# Fitting a nanobody to the strands of a carbohydrate-binding domain

A site built mostly of β-strands poses two chemical problems: a binder must replace the hydrogen bonds that water makes with exposed backbone, and fit its side chains among the greasy and polar groups alongside. The target here is a putative carbohydrate-binding protein from Actinomadura with CBM5 and CBM33 domains, and the sequence may cover just one domain.

Target: MTAGQSFAISWQFTAAHATTSFRYFLTKDGWDATRPLTRDALELTPFLQQNYNGRPPSGQTTHTGTLPQRHGRHLMLAVWDIADTGNAFYQCSDLDFG

Starting nanobody: DVQLQASGGGSVQAGGSLRLSCVASQNLLDLENMGWYRQVPGSQRERVALITNLMTIIAGSVEGRFTISRDNAKNSIYLQMNNLKPEDSAVYYCRAKKRGFYWGQGTQVTVSS

Computed backbone of the complex, before any changes:
């Protein structure tokens, strides 16, 4: 499958929190997929960011976008930044780009 | 060592619906993720949907028509396919990730116009 694929990501919240943002990051093209993820392997500019400015998201929250071009196996890191605690939730997803 | 049993394929007219099921041999909470892929002859497998503990990812080509879900008590994931189109015809594969990748057998979906 070629790069530039559109996608929709939906979150399943048990509780909605006051939210700063959702940010989505991919590993760099050429990263070493055989080793654990390190900060140097991530492209630190998110390919999608959804700002909430302290608002809680709705119970069904969907974000859409287009995945950057990549080849082979990559990791997507989704970061849900919580406004009132300063904490974040993280979800790592393994994606095949072909 | 993850065994996957996919079912629910078949033939349907355009506009119709099907629901695919995939049962895993292990607790879904022990897996990193699961998902559905599809393949037509002569093409690479394409990612249709992915589900983790917190979120789902749906390919844009089927967004609004397909929904992925999971039932942890039944160690199962599902793909609800609505408003099916002839271009959705493919062999659909369930996949699980636990260090390595594990694939189920394919289930054929055929959508006639």
């Amino acid at each position: 499958m070629t790069a530039g694929q559109s996608f929709a990501i939906s979150w399943q919240f048990t509780a909605a929190h006051a939210t700063t943002s959702f940010r989505y990051f991919l590993t760099k093209d050429g990263w070493d997929a055989t080793r654990p993820l390190t900060r140097d392997a991530l492209e630190l500019t998110p390919f999608l960011q959804q700002n909430y400015n302290g608002r809680p998201p709705s119970g069904q929250t969907t974000h859409t976008g287009t995945l950057p071009q990549r080849h082979g196996r990559h990791l997507m890191l989704a970061v849900w930044d919580i406004a009132d605690t300063g904490n974040a939730f993280y979800q790592c997803s393994d994606l095949d780009f072909g | 060592d993850v065994q996957l049993q996919a079912s629910g394929g078949g033939s349907v007219q355009a506009g119709g619906s099907l629901r695919l099921s995939c049962v895993a041999s292990q607790n879904l909470l022990d897996l990193e993720n699961m998902g559905w892929y599809r393949q037509v002859p002569g093409s690479q497998r394409e990612r249709v949907a992915l589900i983790t503990n917190l979120m789902t990812i749906i390919a844009g080509s089927v967004e609004g028509r397909f929904t992925i879900s999971r039932d942890n008590a039944k160690n199962s994931i599902y793909l609800q396919m609505n408003n099916l189109k002839p271009e959705d015809s493919a062999v659909y594969y369930c996949r699980a990730k636990k260090r390595g990748f594990y694939w189920g057998q394919g289930t054929q979906v055929t959508v006639s116009s």

All structures and mutation effects here come from computational prediction, not from measurement. Numbering runs sequentially along each chain, and residues are the nanobody's unless marked as the target's.

Initially, CDR2 and the adjoining framework pair backbone to backbone with target Ser6, Ala8, Ser10 and Gln12, while CDR3 meets target Arg73 and Asp94. This sequence is the first baseline, the best design so far, from which each new one is made and against which it is judged.

## Design 1: threonine 56 to phenylalanine, isoleucine 58 to threonine, arginine 95 to tyrosine

What follows from two mutations in CDR2 and one in CDR3?

Result: Predicted binding is weaker. Thr56 and Ile58 originally make backbone bonds to target Ser10 and Ala8, and Arg95 grazes target Asp94 and Asp96. The mutant cannot be placed reliably, so contacts offer no explanation.

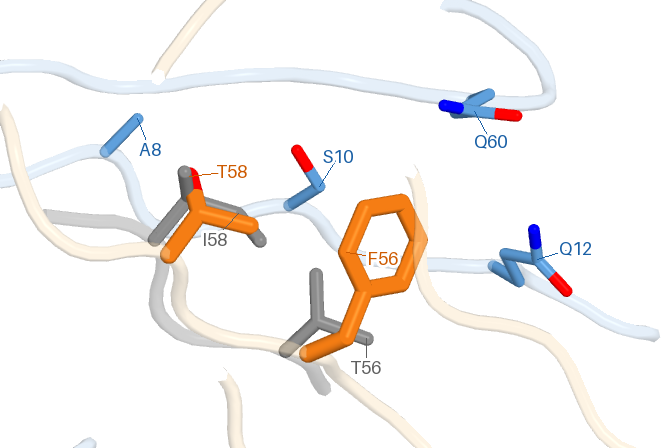
Threonine 56 to phenylalanine and isoleucine 58 to threonine near target Ala8 and Ser10, with old side chains gray, new ones orange and target residues blue. Throughout, dashed lines are the polar contacts of just the one model drawn; the text goes by what most predictions agree on, which may be fewer bonds.

## Design 2: leucine 31 to phenylalanine, leucine 54 to methionine

How do different hydrophobic side chains fare in CDR1 and CDR2?

Result: The pair is predicted to be neutral, and the baseline stands. Position 31 makes no lasting contact either way. Leu54 rests on target Trp11, and Met54 also reaches target Trp80 and Phe89, but Lys97 stops packing against target Asp94, perhaps offsetting that gain.

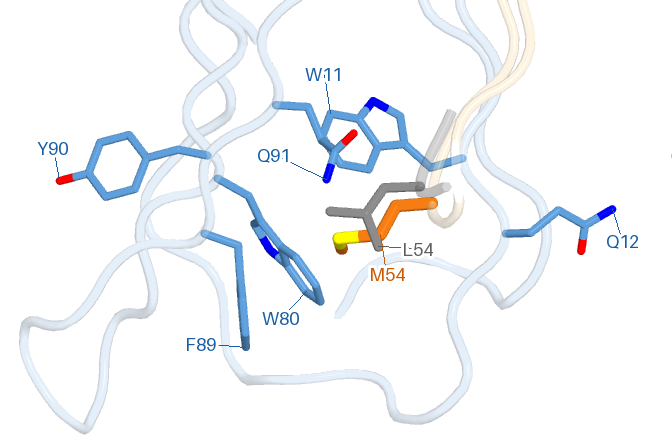
Leucine 54 to methionine beside target Trp11, Trp80 and Phe89.

## Design 3: methionine 55 to tryptophan, threonine 56 to lysine

What do larger side chains do midway along CDR2?

Result: They are expected to reduce affinity. Met55 nestles among target Ile9, Trp11, Ala78 and Gln91. Trp55 keeps only the last and adds target Ser93, suggesting that its rigid ring does not fit. Lys56 retains the backbone bond to target Ser10 and also leans on that residue.

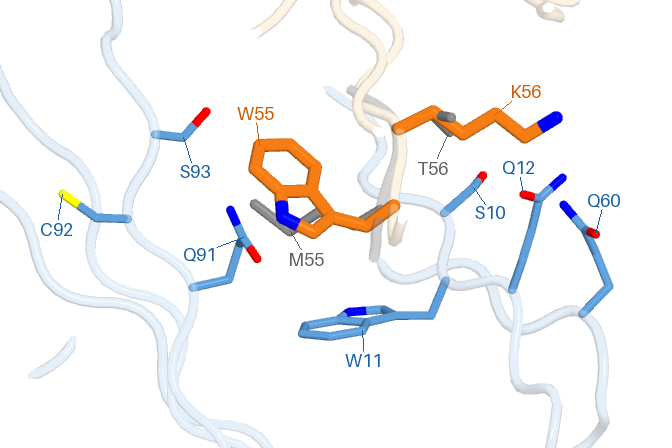
Methionine 55 to tryptophan and threonine 56 to lysine near target Ser10, Trp11 and Gln91.

## Design 4: methionine 55 to serine, isoleucine 57 to valine, isoleucine 58 to serine

And smaller side chains in CDR2?

Result: Predicted binding is much weaker, with no dependable placement on the target. Met55 and Ile57 both originally cover target Ile9, and Ile58 bonds to target Ala8. Lost hydrophobic bulk is a plausible cause, though the three mutations cannot be separated.

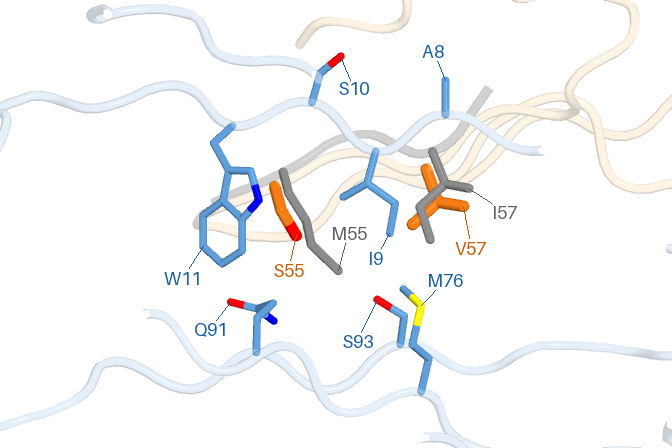
Methionine 55 to serine and isoleucine 57 to valine near target Ile9 and Trp11.

## Design 5: leucine 54 to glutamate, isoleucine 57 to leucine

How does CDR2 respond to a charge and an isomer swap?

Result: The combination is predicted to be harmful. Leu57 still touches target Ile9. Glu54 keeps its backbone bond to target Gln12 but leaves target Trp11, and Met55 loses target Ala78. A carboxylate probably suits this aromatic surface poorly.

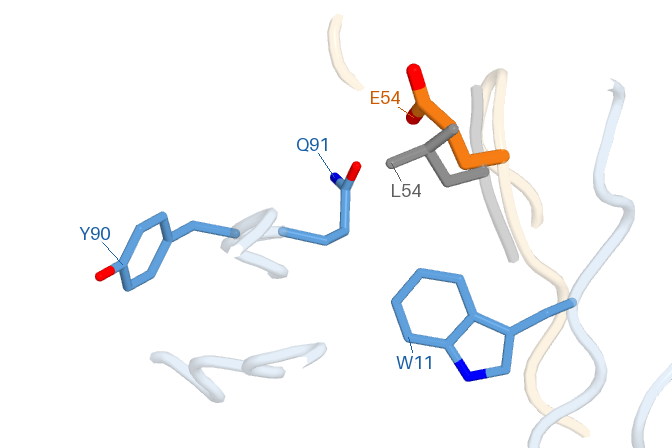
Leucine 54 to glutamate beside target Trp11 and Gln91.

## Design 6: threonine 56 to methionine, isoleucine 57 to valine, arginine 95 to aspartate

What if two CDR2 mutations accompany a charge reversal in CDR3?

Result: Predicted binding is about the same, so the baseline stays. Met56 adds packing on target Ser10 and Gln12, and Val57 adds target Phe7. Asp95 sits near the like-charged target Asp94. Framework Arg47 loses target Leu95 and Asp96, while Arg45 gains a salt bridge to the latter. Gains and losses may cancel.

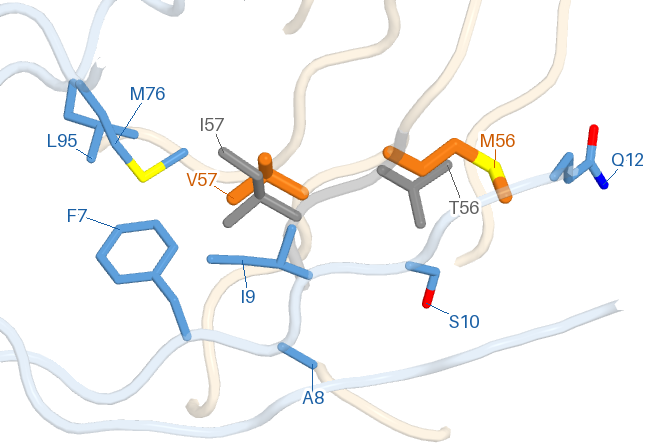
Threonine 56 to methionine and isoleucine 57 to valine near target Phe7, Ile9, Ser10 and Gln12.

## Design 7: leucine 54 to methionine, arginine 99 to glycine

How does this CDR2 methionine fare with a different partner, in CDR3?

Result: Predicted binding is stronger, and both mutations enter the baseline. Met54 extends from target Trp11 to Trp80 and Gln91, as suits a flexible, nonpolar chain. Position 99 has no stable contact before or after. Since Met54 also appears in the neutral design 2, it cannot take sole credit.

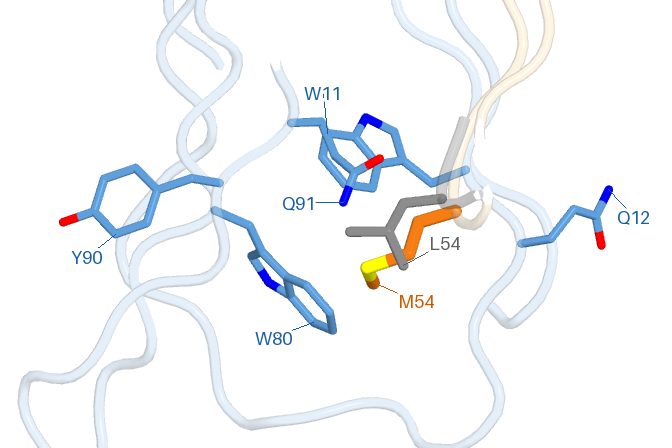
Leucine 54 to methionine beside target Trp11, Trp80 and Gln91.

## Design 8: isoleucine 57 to valine, alanine 59 to methionine, arginine 95 to tryptophan

What comes of redistributing bulk across CDR2 and CDR3?

Result: This is predicted to diminish binding. Val57 keeps target Ile9 but trades target Met76 for Phe7. Ala59 only brushes target Ser6, whereas Met59 lies on target Gln5 and Phe7. Trp95, like the arginine, scarcely meets target Asp94. These contacts do not clearly explain the decline.

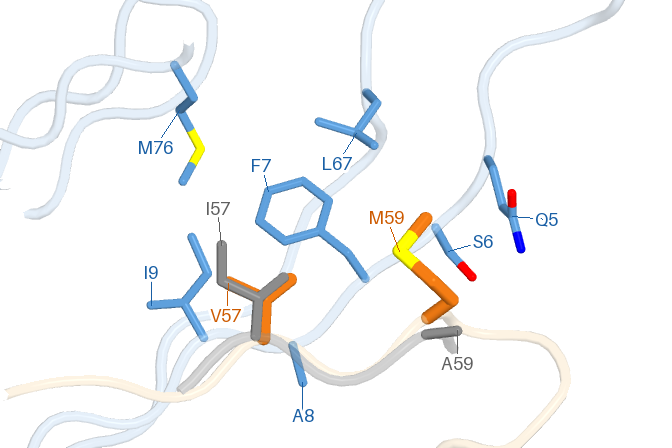
Isoleucine 57 to valine and alanine 59 to methionine near target Gln5, Phe7 and Met76.

## Design 9: asparagine 33 to tyrosine, asparagine 53 to glutamine, methionine 54 to histidine

How do these polar side chains perform in CDR1 and CDR2?

Result: Together they are predicted to be deleterious. Tyr33 keeps target Ser93 and adds hydrogen bonds to target Asp94. However, Gln53 loses a faint contact with target Gln91, His54 gives up packing on target Trp11, Trp80 and Gln91, and Arg47 loses its bonds to target Gln5 and Asp96. The losses apparently outweigh the gains.

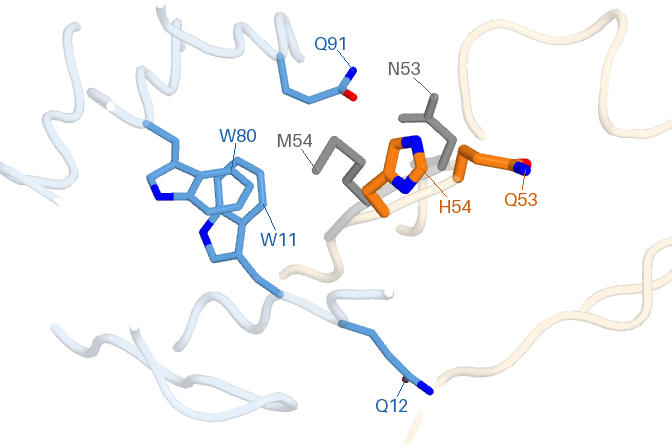
Asparagine 53 to glutamine and methionine 54 to histidine near target Trp11, Trp80 and Gln91.

## Design 10: asparagine 53 to serine, glycine 100 to arginine

What do a shorter CDR2 residue and a charged CDR3 residue bring?

Result: They are expected to enhance affinity, and both join the baseline. Ser53 hydrogen-bonds to target Gln91, which Asn53 hardly reaches. Position 100 has no persistent contact in either form, so the small hydroxyl is the likelier, though unproven, cause.

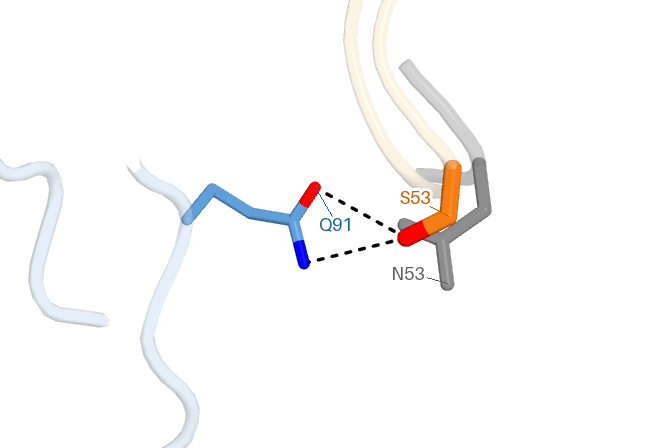
Asparagine 53 to serine beside target Gln91.

## Design 11: isoleucine 57 to methionine, isoleucine 58 to leucine, phenylalanine 101 to leucine

What happens when hydrophobic shapes change in CDR2 and CDR3?

Result: The trio is predicted to boost binding and is carried into the baseline. Ile57 touches target Ile9 and Met76, whereas Met57 spans target Phe7, Ile9, Leu67 and Leu95, perhaps filling this greasy patch better. Leu58 preserves the backbone bond to target Ala8, and Leu101 stays on target Arg73 and Asp94. Asn33 gains packing on target Ser93, and framework Tyr37 a bond to the backbone of target Asp96.

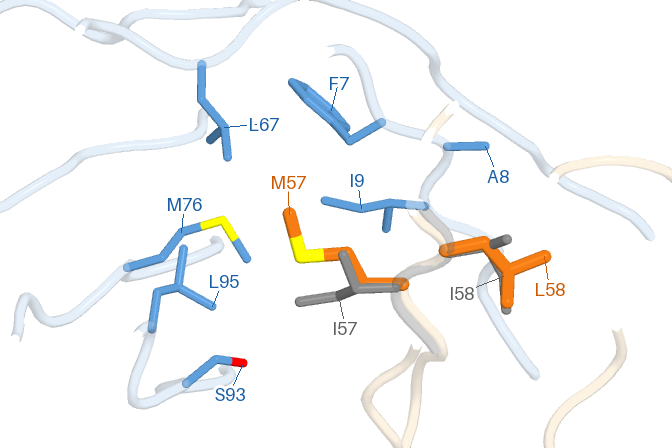
Isoleucine 57 to methionine and isoleucine 58 to leucine near target Phe7, Ile9, Leu67 and Leu95.

## Design 12: asparagine 33 to glutamine, methionine 54 to phenylalanine

How does a longer CDR1 amide fare alongside an aromatic ring in CDR2?

Result: Predicted binding is weaker. Gln33 keeps its bond to the backbone of target Asp94 but leaves target Ser93. Phe54 loses methionine's packing on target Trp11, Trp80, Phe89 and Gln91, and Ser53 and Tyr37 lose their hydrogen bonds. Shape seems to matter at 54 as well as hydrophobicity.

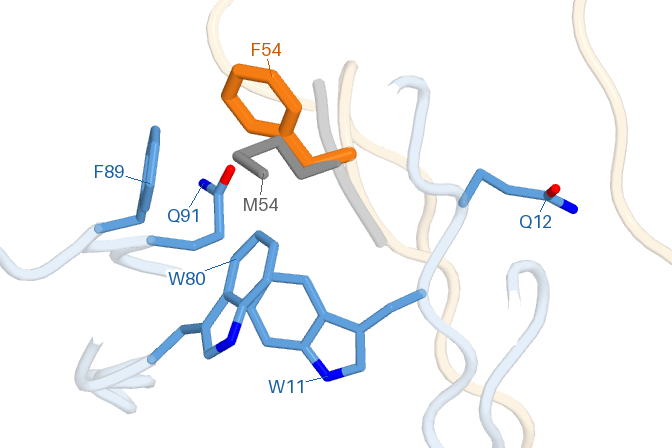
Methionine 54 to phenylalanine near target Trp11, Trp80 and Phe89.

## Design 13: lysine 97 to threonine, leucine 101 to proline

What does trimming two CDR3 side chains do?

Result: It is predicted to be harmless but no gain, leaving the baseline unchanged. Thr97 merely packs on target Asp94, giving up lysine's salt bridge but also its proximity to the positive target Arg73, effects that may balance. Pro101 keeps target Arg73 and loses Asp94.

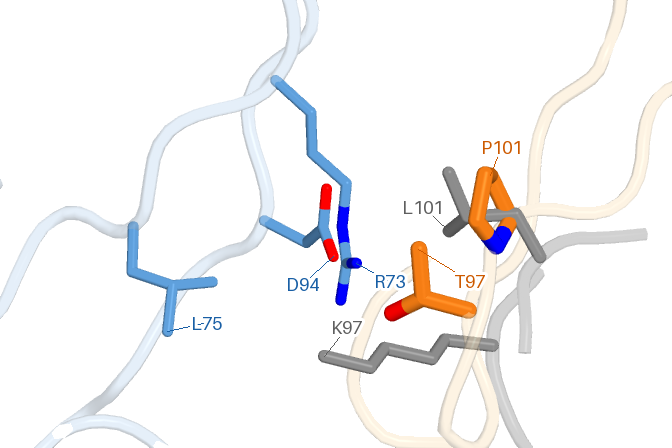
Lysine 97 to threonine and leucine 101 to proline near target Arg73 and Asp94.

## Design 14: asparagine 33 to proline, lysine 97 to threonine

What if that CDR3 threonine comes with a CDR1 proline instead?

Result: This pairing is expected to reduce affinity. Pro33 still touches target Ser93 but cannot donate a hydrogen bond to target Asp94, which Thr97 now only skims. Ser53 and Met54 lose their bonds to target Gln91. Since design 13 tolerates Thr97, proline is the likelier cause.

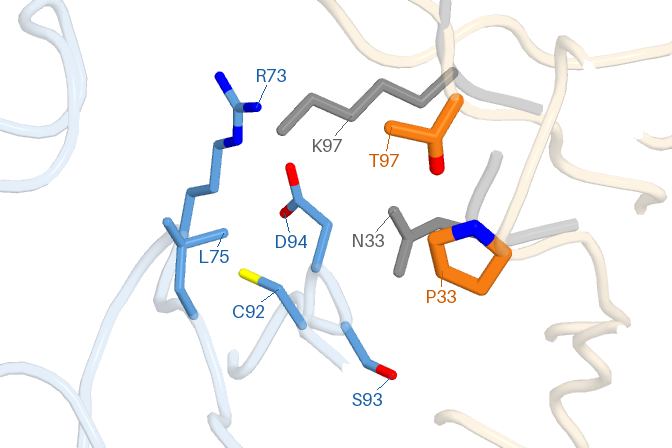
Asparagine 33 to proline and lysine 97 to threonine near target Ser93 and Asp94.

## Design 15: serine 53 to aspartate, alanine 59 to glutamine, arginine 95 to glutamate

How do two acids and an amide affect CDR2 and CDR3?

Result: They are predicted to be strongly deleterious. Asp53 loses the bond to target Gln91, and Glu95 the bond to the backbone of target Asp94. Gln59 reaches target Gln5, but the bonds from Asn33 and Tyr37 vanish. Charge repulsion may contribute, although design 6 tolerates an acid at 95.

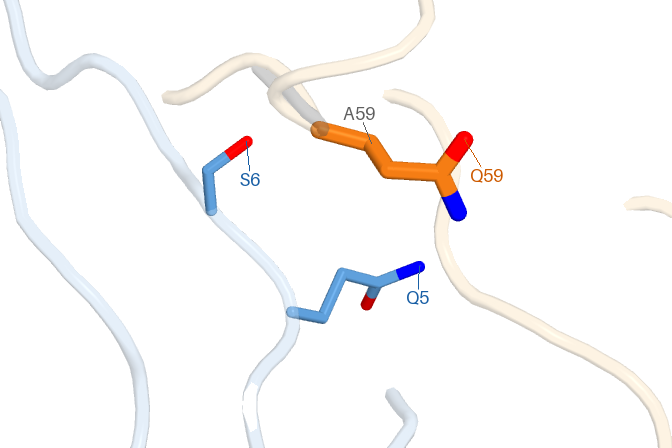
Alanine 59 to glutamine near target Gln5 and Ser6.

## Design 16: asparagine 33 to aspartate, leucine 50 to phenylalanine, threonine 52 to serine

What follows from a CDR1 acid and two resized CDR2 residues?

Result: Predicted binding is far weaker. Asp33 cannot donate asparagine's bond to the backbone of target Asp94 and may be repelled by its charge. Phe50 presses on target Ser93 and Leu95, which leucine only brushes. Ser52 still bonds to target Gln91, but Ser53 and Met54 no longer do.

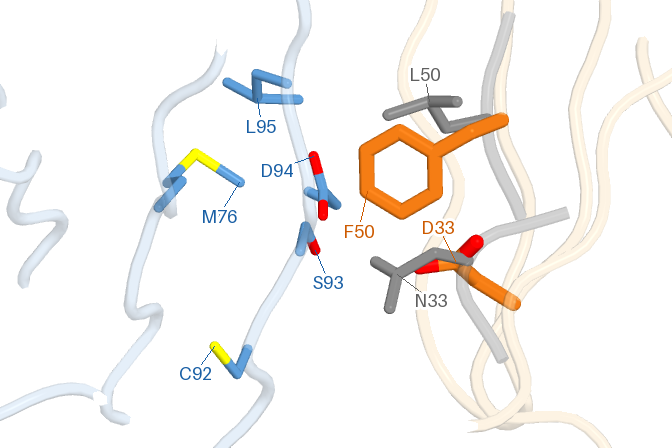
Asparagine 33 to aspartate and leucine 50 to phenylalanine near target Ser93, Asp94 and Leu95.

## Design 17: threonine 52 to isoleucine, leucine 58 to isoleucine, arginine 95 to asparagine

How do two CDR2 isoleucines fare with a CDR3 amide?

Result: They are predicted to diminish binding sharply. Ile52 packs on target Gln91 but lacks threonine's bonding hydroxyl, and Ser53 and Met54 lose their bonds there too. Ile58 keeps its backbone pairing, while Asn95 falls away from target Asp94. Lost polar anchors are the probable cause.

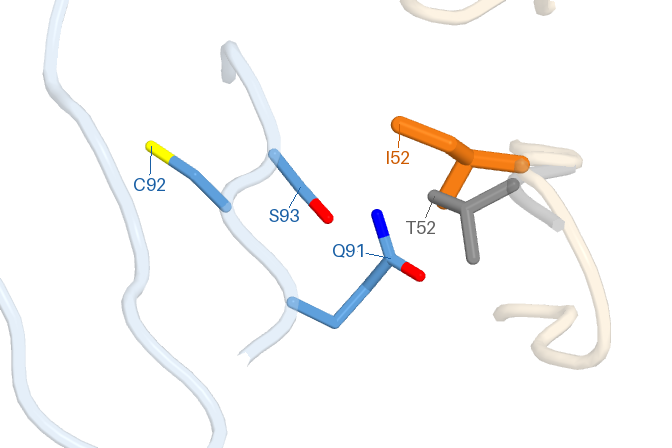
Threonine 52 to isoleucine near target Gln91 and Ser93.

## What the predictions favor

Design 11 is the best overall, with a confidently modelled interface and much stronger predicted binding than the start. It carries Ser53, Met54, Met57, Leu58, Gly99, Arg100 and Leu101.

Final nanobody: DVQLQASGGGSVQAGGSLRLSCVASQNLLDLENMGWYRQVPGSQRERVALITSMMTMLAGSVEGRFTISRDNAKNSIYLQMNNLKPEDSAVYYCRAKKGRLYWGQGTQVTVSS

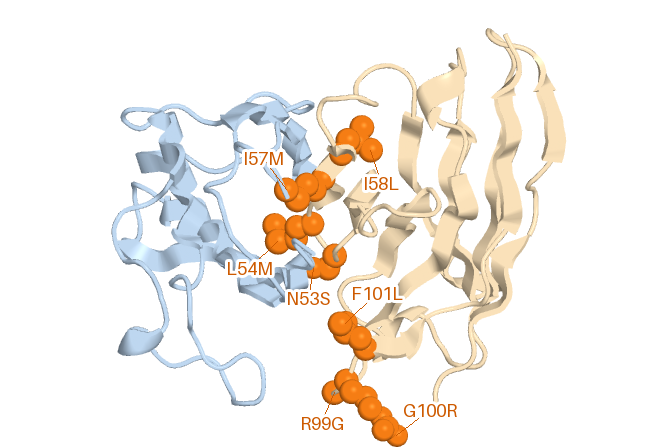
The final complex, with the target pale blue, the nanobody pale orange and side chains that differ from the start as orange spheres.

The predictions favor backbone pairing from positions 54, 56, 58 and 60 to target Gln12, Ser10, Ala8 and Ser6. Flexible, nonpolar methionines suit the neighboring surface: 54 against target Trp11, Trp80 and Phe89, 55 against target Ile9, Trp11 and Ala78, and 57 against target Phe7, Ile9, Leu67 and Leu95.

Small hydroxyl side chains at 52 and 53 suit target Gln91, and every design that loses the Ser53 bond has weaker predicted binding. The donors Asn33, Arg95, Tyr37 and Arg47 hold the backbone of target Asp94 and Asp96, while positions 97 and 101 appear more forgiving.

Most mutations come in groups, so individual blame is uncertain. Still, the predictions argue against rings or an acid at 54, tryptophan or serine at 55, replacing Asn33, and removing the hydroxyls at 52 and 53.